# A Nanobody Against an ATP-Cone Domain-Containing Protein: Mutations and Their Predicted Effects

Target, an ATP-cone domain-containing protein from Candidatus Parcubacteria bacterium: MITVIKKGGEVEAFNLNKIKKSLVSVIERTDLSQEKKNEIVEKITKKILKFAKRRKEIFTSEIEALILMELEKECSQAMKIWREYRLAKVENP

Starting nanobody, the first current lead: QVQLQESGGGLVQAGGSLRLSCAVSGSNVRKLNFDWYRQAPGKQRELVASLIGLNYRNYADSVKGRFTITRDNAKNTVYLQMNSLKPEDTAVYYCHASPAPQPSIFDMEDYWGQGTQVTVSS

Structure prediction before any mutation:
């Protein structure tokens, strides 16, 4: 079983579908074709799953760092959207 | 309060088709992500299909090519078209919705229907 540790110390089961939903929320805001958007979501999702399977227990901060790194490679517009949201949440907890 | 009401389940012969409906109240279907889950007796609930955002669709390998998730904005309803049904598709099917949030992997509110039984006989 793969588990995720959140910033508050709460533990939950790893849920790839939540990661897909978060990726789509930023990728849809880009000007990429629908085909490219789908390709990027699937590509990043596969890498996150592979990372999670190796670790078994991971922090949300580690997942987010990997998401940002992969988004920068695939579509920096989407990475900037994600980062701006995260900065706003940190400054206004 | 977002509420989901499934309908369209029933008994069908193998090879047949059914269309499940998930009527949404308390919000617009355009503002939600949707999943269909199913649970067979003695098994864990499994993801069958997702409609994420406007156009991202995902299917479990076991149903790919046979099942289609769609959205009707005018009727505020999400559908699961199930073709070429097999006895192993027998399960209670649940509609699930979540808000389309800002970019985050935090927990979100989950909305569940009560489920509709699909039974596929040979």

Every structure and binding outcome below is computed by a structure prediction model; none is measured. Residues are numbered sequentially along each chain as shown.

## Aspartate 35 to serine

Q: Aspartate 35 sits in CDR1 of the nanobody. Would the aspartate 35 to serine mutant bind the target better or worse than the current lead?

A: Much worse, according to the prediction. In the lead, Asp35 forms a hydrogen bond to the target's Asn17 and a salt bridge with its Lys21. With serine, the model no longer settles on a pose it can trust, so there are no new contacts to read. A likely reason is charge: serine is polar but neutral, and cannot form a salt bridge with a lysine. The lead keeps Asp35.

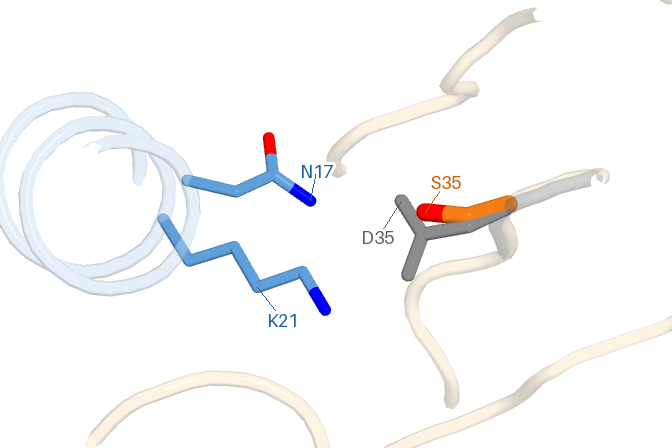
The aspartate 35 to serine mutant laid onto the earlier design's pose, with the old side chain in gray, the new one in orange and the target's Asn17 and Lys21 in blue. Here and below, any dashes link polar atoms that lie close in one sampled model; only those that persist from model to model count as bonds in the text.

## Isoleucine 52 to phenylalanine

Q: Can you tell me whether changing isoleucine 52, in CDR2, to phenylalanine improves or worsens binding to the target?

A: It is predicted to worsen it, and by a large margin. Ile52 packs against the target's Lys20, Lys21 and Val24 in the lead. The phenylalanine mutant gives no reliable pose, so its contacts are unknown. Both side chains are greasy, which makes size the likelier problem: the aromatic ring is bulkier and may not fit where isoleucine does. Isoleucine stays.

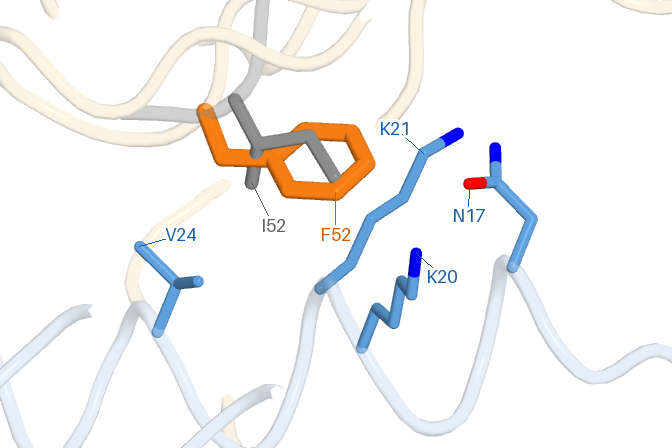
Close-up of isoleucine 52 to phenylalanine, with the target's Asn17, Lys20, Lys21 and Val24.

## Serine 98 to aspartate with serine 104 to threonine

Q: Both mutations fall in CDR3. Does the mutant carrying serine 98 to aspartate and serine 104 to threonine bind the target more tightly than the current lead does?

A: Yes, more tightly, by the model's estimate. Ser98 makes a hydrogen bond to the target's Lys21; Asp98 packs against that lysine and forms a salt bridge with it. At 104, the backbone hydrogen bond to the target's Ser22 is the same before and after. The opposite charges at 98 offer a plausible reason for the gain, but the two mutations are made together, so neither can be given the credit alone. Both are carried forward in the new lead.

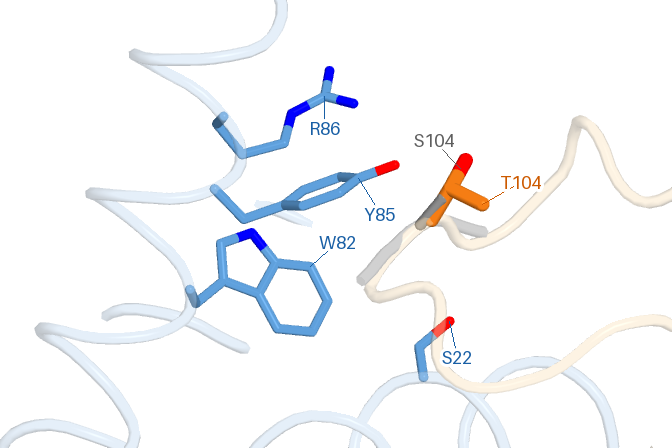
Close-up of serine 104 to threonine, with the target's Ser22, Trp82, Tyr85 and Arg86.

## Serine 50 to leucine

Q: Would the mutant with serine 50, in CDR2, changed to leucine bind the target better or worse than the current lead?

A: Far worse, the model predicts. Ser50 contributes a hydrogen bond to the target's Asn17. Leucine leaves the model without a dependable pose. Its side chain is larger and cannot form hydrogen bonds, so a small polar contact is probably traded for a greasy group that the site does not accommodate. The lead keeps Ser50.

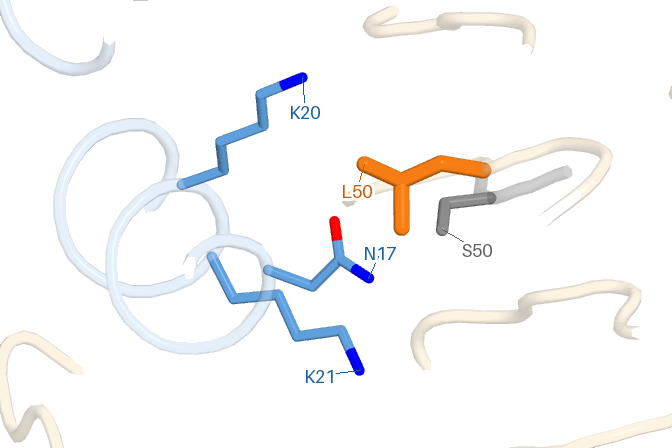
Close-up of serine 50 to leucine, with the target's Asn17, Lys20 and Lys21.

## Isoleucine 105 to leucine

Q: Can you tell me whether isoleucine 105 to leucine, in CDR3, improves or worsens binding to the target?

A: The prediction is that it improves it. Ile105 packs against the target's Ile63, Ile67 and Trp82. Leu105 still packs on Trp82, exchanges the two isoleucines for Glu64, and adds a backbone hydrogen bond to Ser22. Elsewhere in the nanobody, Asn55 gains a backbone hydrogen bond to the target's Glu28, Gln102 packs on Tyr85, and Pro103 reaches Ser22. Leucine is just as greasy as isoleucine but differently shaped, which may let the loop settle better. This mutation joins the lead.

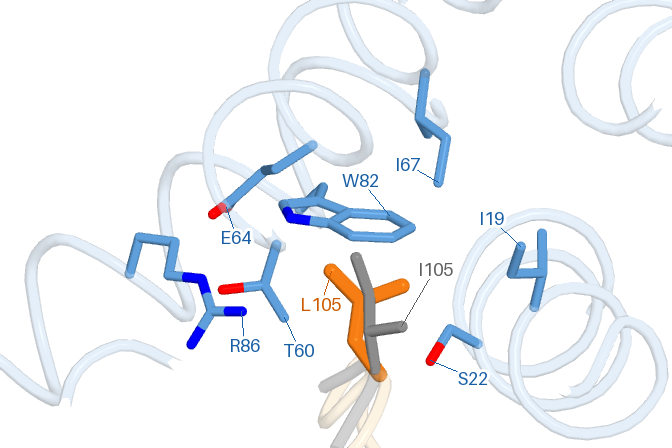
Close-up of isoleucine 105 to leucine, with the target's Ile19, Ser22, Thr60, Glu64, Ile67, Trp82 and Arg86.

## Leucine 54 to asparagine

Q: Does the leucine 54 to asparagine mutant, altered in CDR2, bind the target more tightly than the current lead does?

A: No, about as tightly, as far as the model can tell. Leu54 packs on the target's Glu28 and makes a backbone hydrogen bond to it. Asn54 keeps the backbone bond and loses the packing, while the nanobody's Tyr56 picks up a contact with the target's Lys20. A greasy side chain probably gains little from lying against a charged glutamate, so its loss costs little. The lead retains leucine.

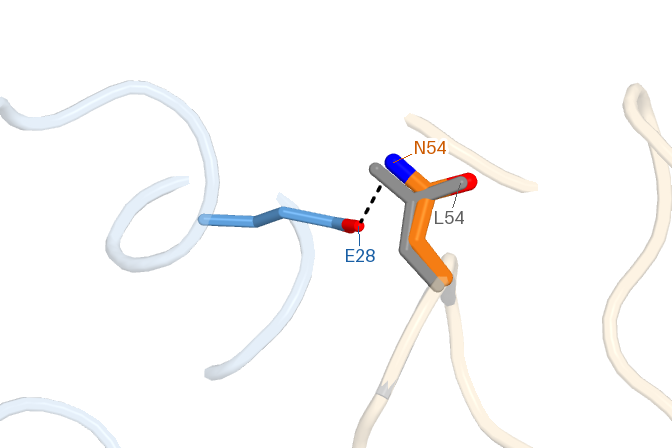
Close-up of leucine 54 to asparagine, with the target's Glu28.

## Asparagine 33 to aspartate

Q: Would the asparagine 33 to aspartate mutant, altered in CDR1, bind the target better or worse than the current lead?

A: Much worse, in the model's judgment. That may surprise, because the neighbor is a lysine: Asn33 packs on the target's Lys21, and Asp33 does too, though no salt bridge appears. Pro101 even gains packing on the target's Ser25, and Pro103 a backbone hydrogen bond to Arg86. The contacts do not explain so large a drop. Asn33 remains in the lead.

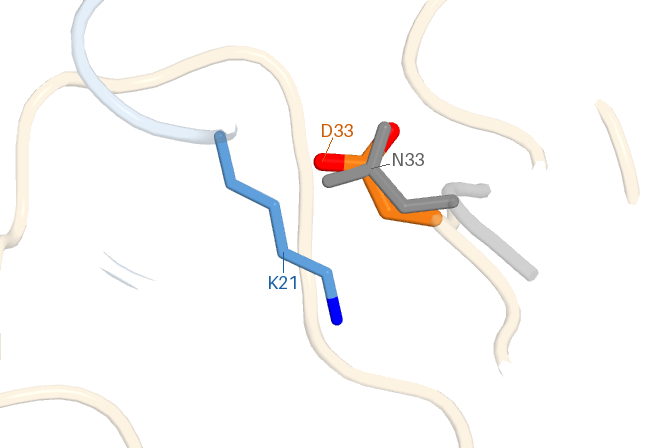
Close-up of asparagine 33 to aspartate, with the target's Lys21.

## Proline 103 to glycine

Q: Can you tell me whether proline 103 to glycine, in CDR3, improves or worsens binding to the target?

A: Neither; it is predicted to be neutral. Pro103 packs on the target's Ser22, Val26, Trp82 and Tyr85, whereas Gly103, with no side chain, only grazes Ser25, Trp82, Tyr85 and Arg86. Backbone hydrogen bonds from Asn55 to Glu28 and from Leu105 to Ser22 also disappear. In return, the nanobody's Pro101 now packs on the target's Lys21, Ser22 and Ser25, which may offset the losses. Proline stays in the lead.

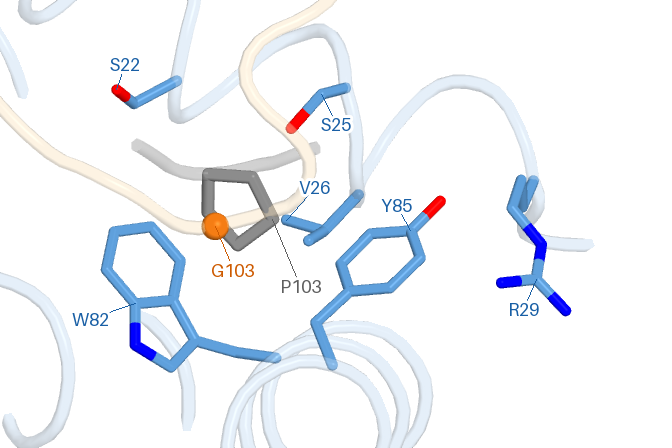
Close-up of proline 103 to glycine, with the target's Ser22, Ser25, Val26, Arg29, Trp82 and Tyr85.

## Asparagine 33 to aspartate with glycine 53 to serine

Q: Here the CDR1 mutation at 33 is paired with one in CDR2. Does the mutant with asparagine 33 to aspartate and glycine 53 to serine bind the target more tightly than the current lead does?

A: No, far less tightly, the model suggests. Asp33 packs on the target's Lys21 as Asn33 does, and residue 53 merely skims Val24 and Glu28 either way. Pro101 gains Ser25, but the backbone hydrogen bonds of Leu54 and Asn55 to Glu28 are lost, as is Met108's packing on Lys21. Asparagine 33 to aspartate is predicted to be just as harmful in kind by itself, so this result says little about serine 53. Neither mutation is kept.

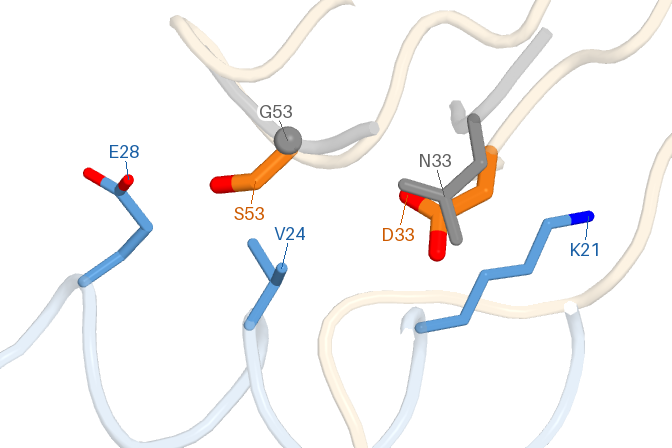
Close-up of glycine 53 to serine and asparagine 33 to aspartate, with the target's Lys21, Val24 and Glu28.

## Asparagine 55 to glutamine

Q: Would the asparagine 55 to glutamine mutant, altered in CDR2, bind the target better or worse than the current lead?

A: Neither; the predicted binding is about the same. Asn55 makes a backbone hydrogen bond to the target's Glu28, and both hydrogen-bonds to and packs on its Gln34. Gln55 keeps only the packing on Gln34. The two side chains share the same chemistry and differ in length, and the lost hydrogen bonds may simply contribute little here. The lead continues with asparagine.

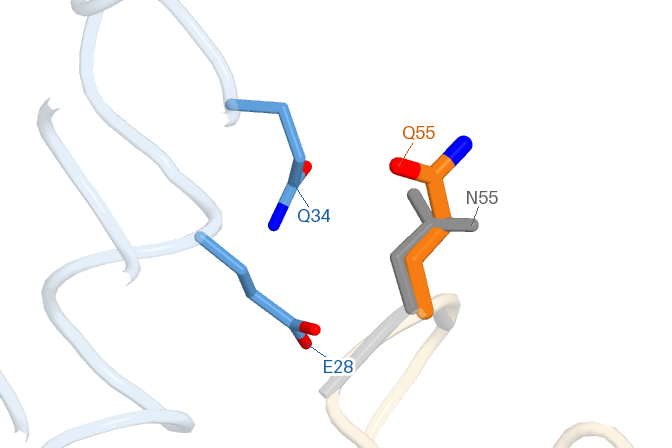
Close-up of asparagine 55 to glutamine, with the target's Glu28 and Gln34.

## Isoleucine 52 to leucine with glycine 53 to lysine

Q: Can you tell me whether isoleucine 52 to leucine together with glycine 53 to lysine, neighbors in CDR2, improves or worsens binding to the target?

A: The pair is predicted to worsen it severely. In the lead, Ile52 packs on the target's Lys21 and Val24, and Gly53 lightly touches Val24 and Glu28. The double mutant yields no pose worth trusting. Putting a long, charged lysine where there was no side chain may be disruptive, but the leucine could share the blame, and this mutant cannot separate them. Both positions stay as they were.

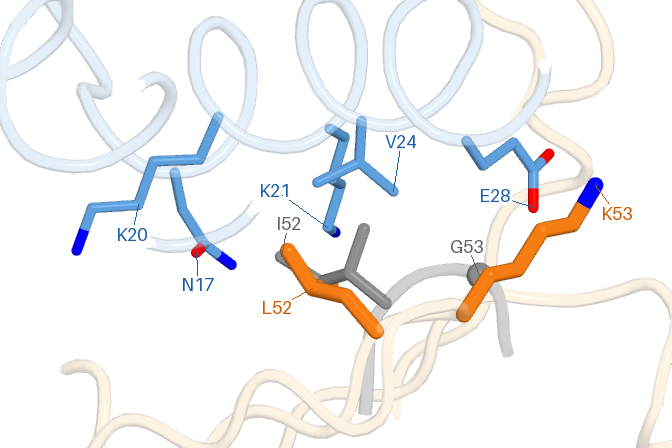
Close-up of isoleucine 52 to leucine and glycine 53 to lysine, with the target's Asn17, Lys20, Lys21, Val24 and Glu28.

## Proline 101 to threonine

Q: Does the proline 101 to threonine mutant, altered in CDR3, bind the target more tightly than the current lead does?

A: Yes, more tightly, by prediction. Yet the local contacts look thinner: Pro101 makes a backbone hydrogen bond to the target's Arg29, and Thr101 only brushes Ser25 and Arg29. The one gain elsewhere is Tyr56 packing on the target's Lys20. These contacts do not clearly account for the improvement. Threonine 101 enters the lead.

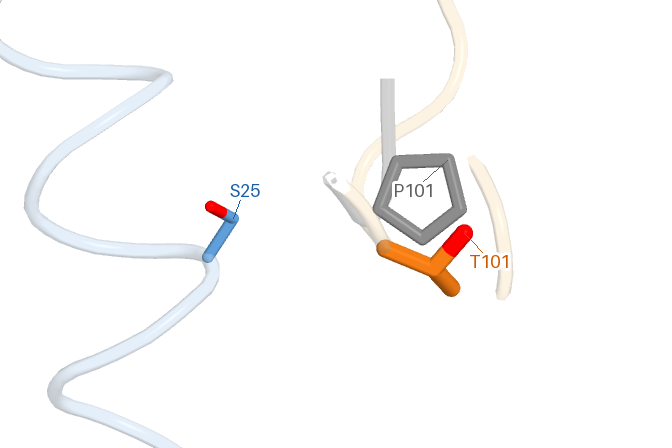
Close-up of proline 101 to threonine, with the target's Ser25.

## Asparagine 33 to aspartate with phenylalanine 106 to asparagine

Q: Would the mutant combining asparagine 33 to aspartate in CDR1 with phenylalanine 106 to asparagine in CDR3 bind the target better or worse than the current lead?

A: Far worse, as modelled. Asp33 still packs on the target's Lys21. Phe106 packs widely, on Val4, Lys6, Glu12, Asn15, Lys18, Ile19, Thr60 and Ile63, while Asn106 makes only slight contact with Lys6 and Lys18. Asn58 gains a hydrogen bond to Lys20, and Leu105 gains Thr60 and Ile67; Ser50 loses its bond to Asn17, Tyr56 loses Lys20, and Pro103 loses Ser22. Since aspartate 33 is predicted to be very harmful alone, the share due to asparagine 106 is unknown. The lead is unchanged.

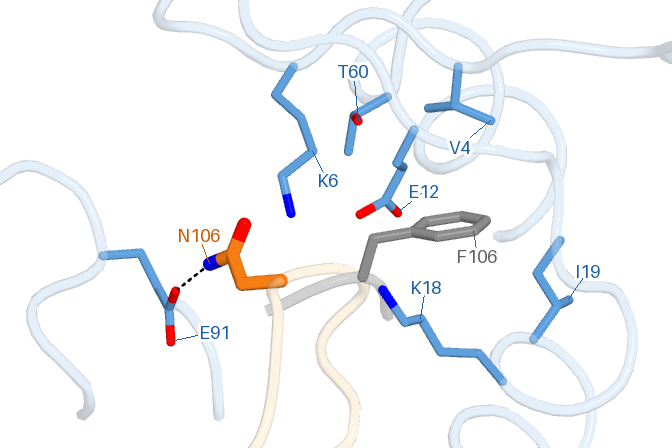
Close-up of phenylalanine 106 to asparagine, with the target's Val4, Lys6, Glu12, Lys18, Ile19, Thr60 and Glu91.

## Leucine 54 to threonine

Q: Can you tell me whether leucine 54 to threonine, in CDR2, improves or worsens binding to the target?

A: Neither; it looks neutral to the model. Leu54 packs on the target's Glu28. Thr54 instead hydrogen-bonds to that glutamate through both backbone and side chain, while Asn55 loses its hydrogen bond to Gln34. The polar gain and the polar loss may roughly cancel. Leucine is retained.

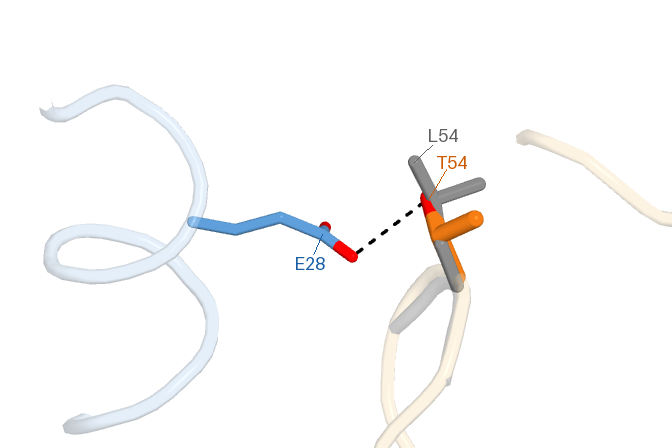
Close-up of leucine 54 to threonine, with the target's Glu28.

## Leucine 105 to glutamate

Q: Does the leucine 105 to glutamate mutant, altered in CDR3, bind the target more tightly than the current lead does?

A: No, much less tightly, the prediction says. Leu105 packs on the target's Ile19, Ser22, Glu64 and Trp82 and makes a backbone hydrogen bond to Ser22. Glu105 trades all this for a salt bridge with Arg86. New hydrogen bonds run from Asn58 to Lys20, Gln102 to Tyr85 and Thr104 to Ser22, but Phe106 loses Val4, Ile19 and Ile63. A charged group is probably a poor replacement for a greasy one in this spot. Leu105 stays.

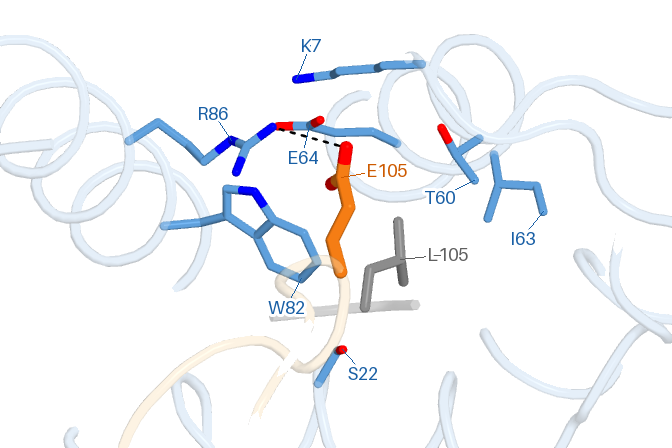
Close-up of leucine 105 to glutamate, with the target's Lys7, Ser22, Thr60, Ile63, Glu64, Trp82 and Arg86.

## Threonine 104 to leucine with phenylalanine 106 to leucine

Q: Would the mutant with threonine 104 and phenylalanine 106, both in CDR3, each changed to leucine bind the target better or worse than the current lead?

A: Worse, by the model's reckoning. Thr104's backbone hydrogen bond to the target's Ser22 gives way to Leu104 packing on Tyr85. Leu106 holds on to Val4, Glu12 and Lys18 and gains a backbone hydrogen bond to Lys6, but drops the rest of Phe106's broad packing. Asp107 adds a salt bridge with Lys6. The lost contacts may outweigh the new ones, though the pair does not show which mutation does the damage. Neither is adopted.

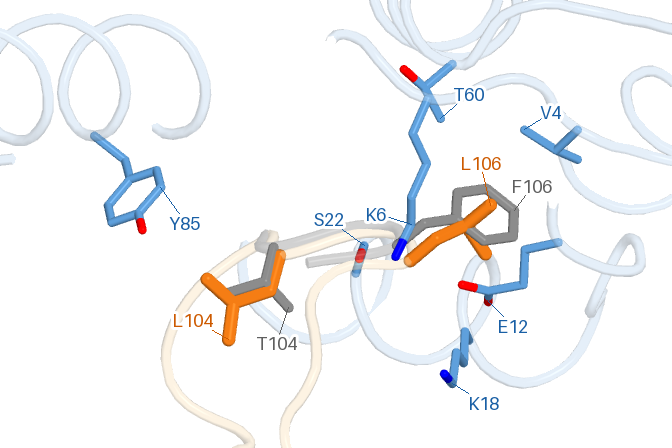
Close-up of phenylalanine 106 to leucine and threonine 104 to leucine, with the target's Val4, Lys6, Glu12, Lys18, Ser22, Thr60 and Tyr85.

## Phenylalanine 106 to glutamate

Q: Can you tell me whether phenylalanine 106 to glutamate, in CDR3, improves or worsens binding to the target?

A: Neither; computed binding is about the same. Phe106's packing across eight target residues shrinks to Glu106 packing on Lys7 and hydrogen-bonding to Thr60. Asn58 gains a hydrogen bond to Lys20 and Gln102 one to Tyr85. Leu105 moves its backbone hydrogen bond from Ser22 to Lys18 and loses Trp82, and Met108 loses Lys21. A negative charge near the target's lysines may compensate for the lost packing. Phenylalanine remains.

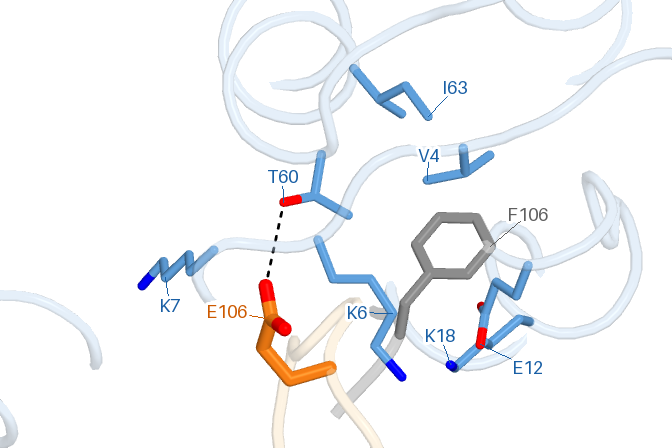
Close-up of phenylalanine 106 to glutamate, with the target's Val4, Lys6, Lys7, Glu12, Lys18, Thr60 and Ile63.

## Leucine 105 to asparagine

Q: Does the leucine 105 to asparagine mutant, altered in CDR3, bind the target more tightly than the current lead does?

A: No, less tightly, the model predicts. Leu105's packing on the target's Ile19, Ser22, Glu64 and Trp82 is gone, along with its backbone hydrogen bond to Ser22; Asn105 just skims Ser22 and Arg86. Pro103 also loses Ser22, and Met108 loses Lys21. Asparagine is polar and likely a weak partner for the greasy surface that leucine covers. The lead keeps Leu105.

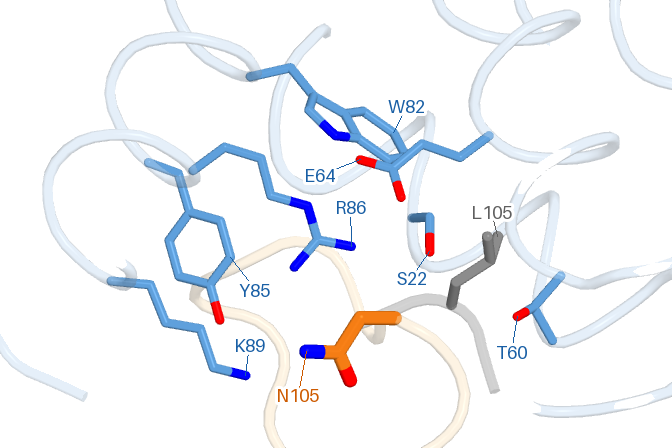
Close-up of leucine 105 to asparagine, with the target's Ser22, Thr60, Glu64, Trp82, Tyr85, Arg86 and Lys89.

## The final design

The overall best is the lead carrying serine 98 to aspartate, serine 104 to threonine, isoleucine 105 to leucine and proline 101 to threonine. It is predicted to bind far better than the starting nanobody, with a confidently modelled interface.

Final nanobody: QVQLQESGGGLVQAGGSLRLSCAVSGSNVRKLNFDWYRQAPGKQRELVASLIGLNYRNYADSVKGRFTITRDNAKNTVYLQMNSLKPEDTAVYYCHADPATQPTLFDMEDYWGQGTQVTVSS

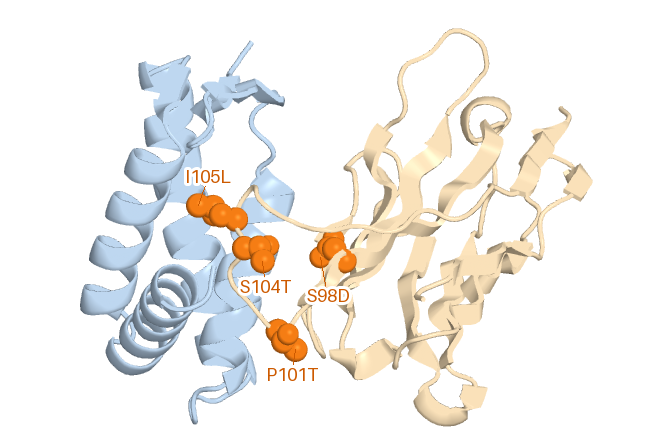
The whole final complex, with the target in pale blue, the nanobody in pale orange and the side chains that differ from the start as orange spheres.

## What this target wants from a binder

The predictions favor negative charge facing the target's Lys21, but only at certain positions. Asp35 appears essential, and Asp98 arrives with an improvement it shares with Thr104. Position 33 is the warning: aspartate there is predicted to be very harmful, so asparagine should stay, even though the contacts do not say why.

In CDR2, the predictions favor a small polar serine at 50, beside the target's Asn17, and isoleucine at 52, against Lys21 and Val24. Leucine at 50 and phenylalanine at 52 both look very damaging. Leucine at 52 is tested only alongside lysine 53, so its own effect stays open. Positions 54 and 55 are forgiving: asparagine or threonine at 54, and glutamine at 55, change little.

In CDR3, position 105 wants a greasy side chain near Trp82. Leucine is favored over isoleucine, asparagine is worse, and glutamate is much worse. Threonine at 101 is favored over proline for reasons the contacts leave unclear, and position 103 tolerates glycine. Phe106 covers a wide surface, yet glutamate does about as well there; leucine and asparagine appear only in losing combinations, so their own effects are unresolved. At 104, threonine's backbone bond to Ser22 is worth keeping, though the case against leucine rests on a double mutant.

The broad lesson is to keep the greasy contact at 105 and the charge at 35, to avoid bulk at 50 and 52, and not to assume that an acid near a lysine always helps.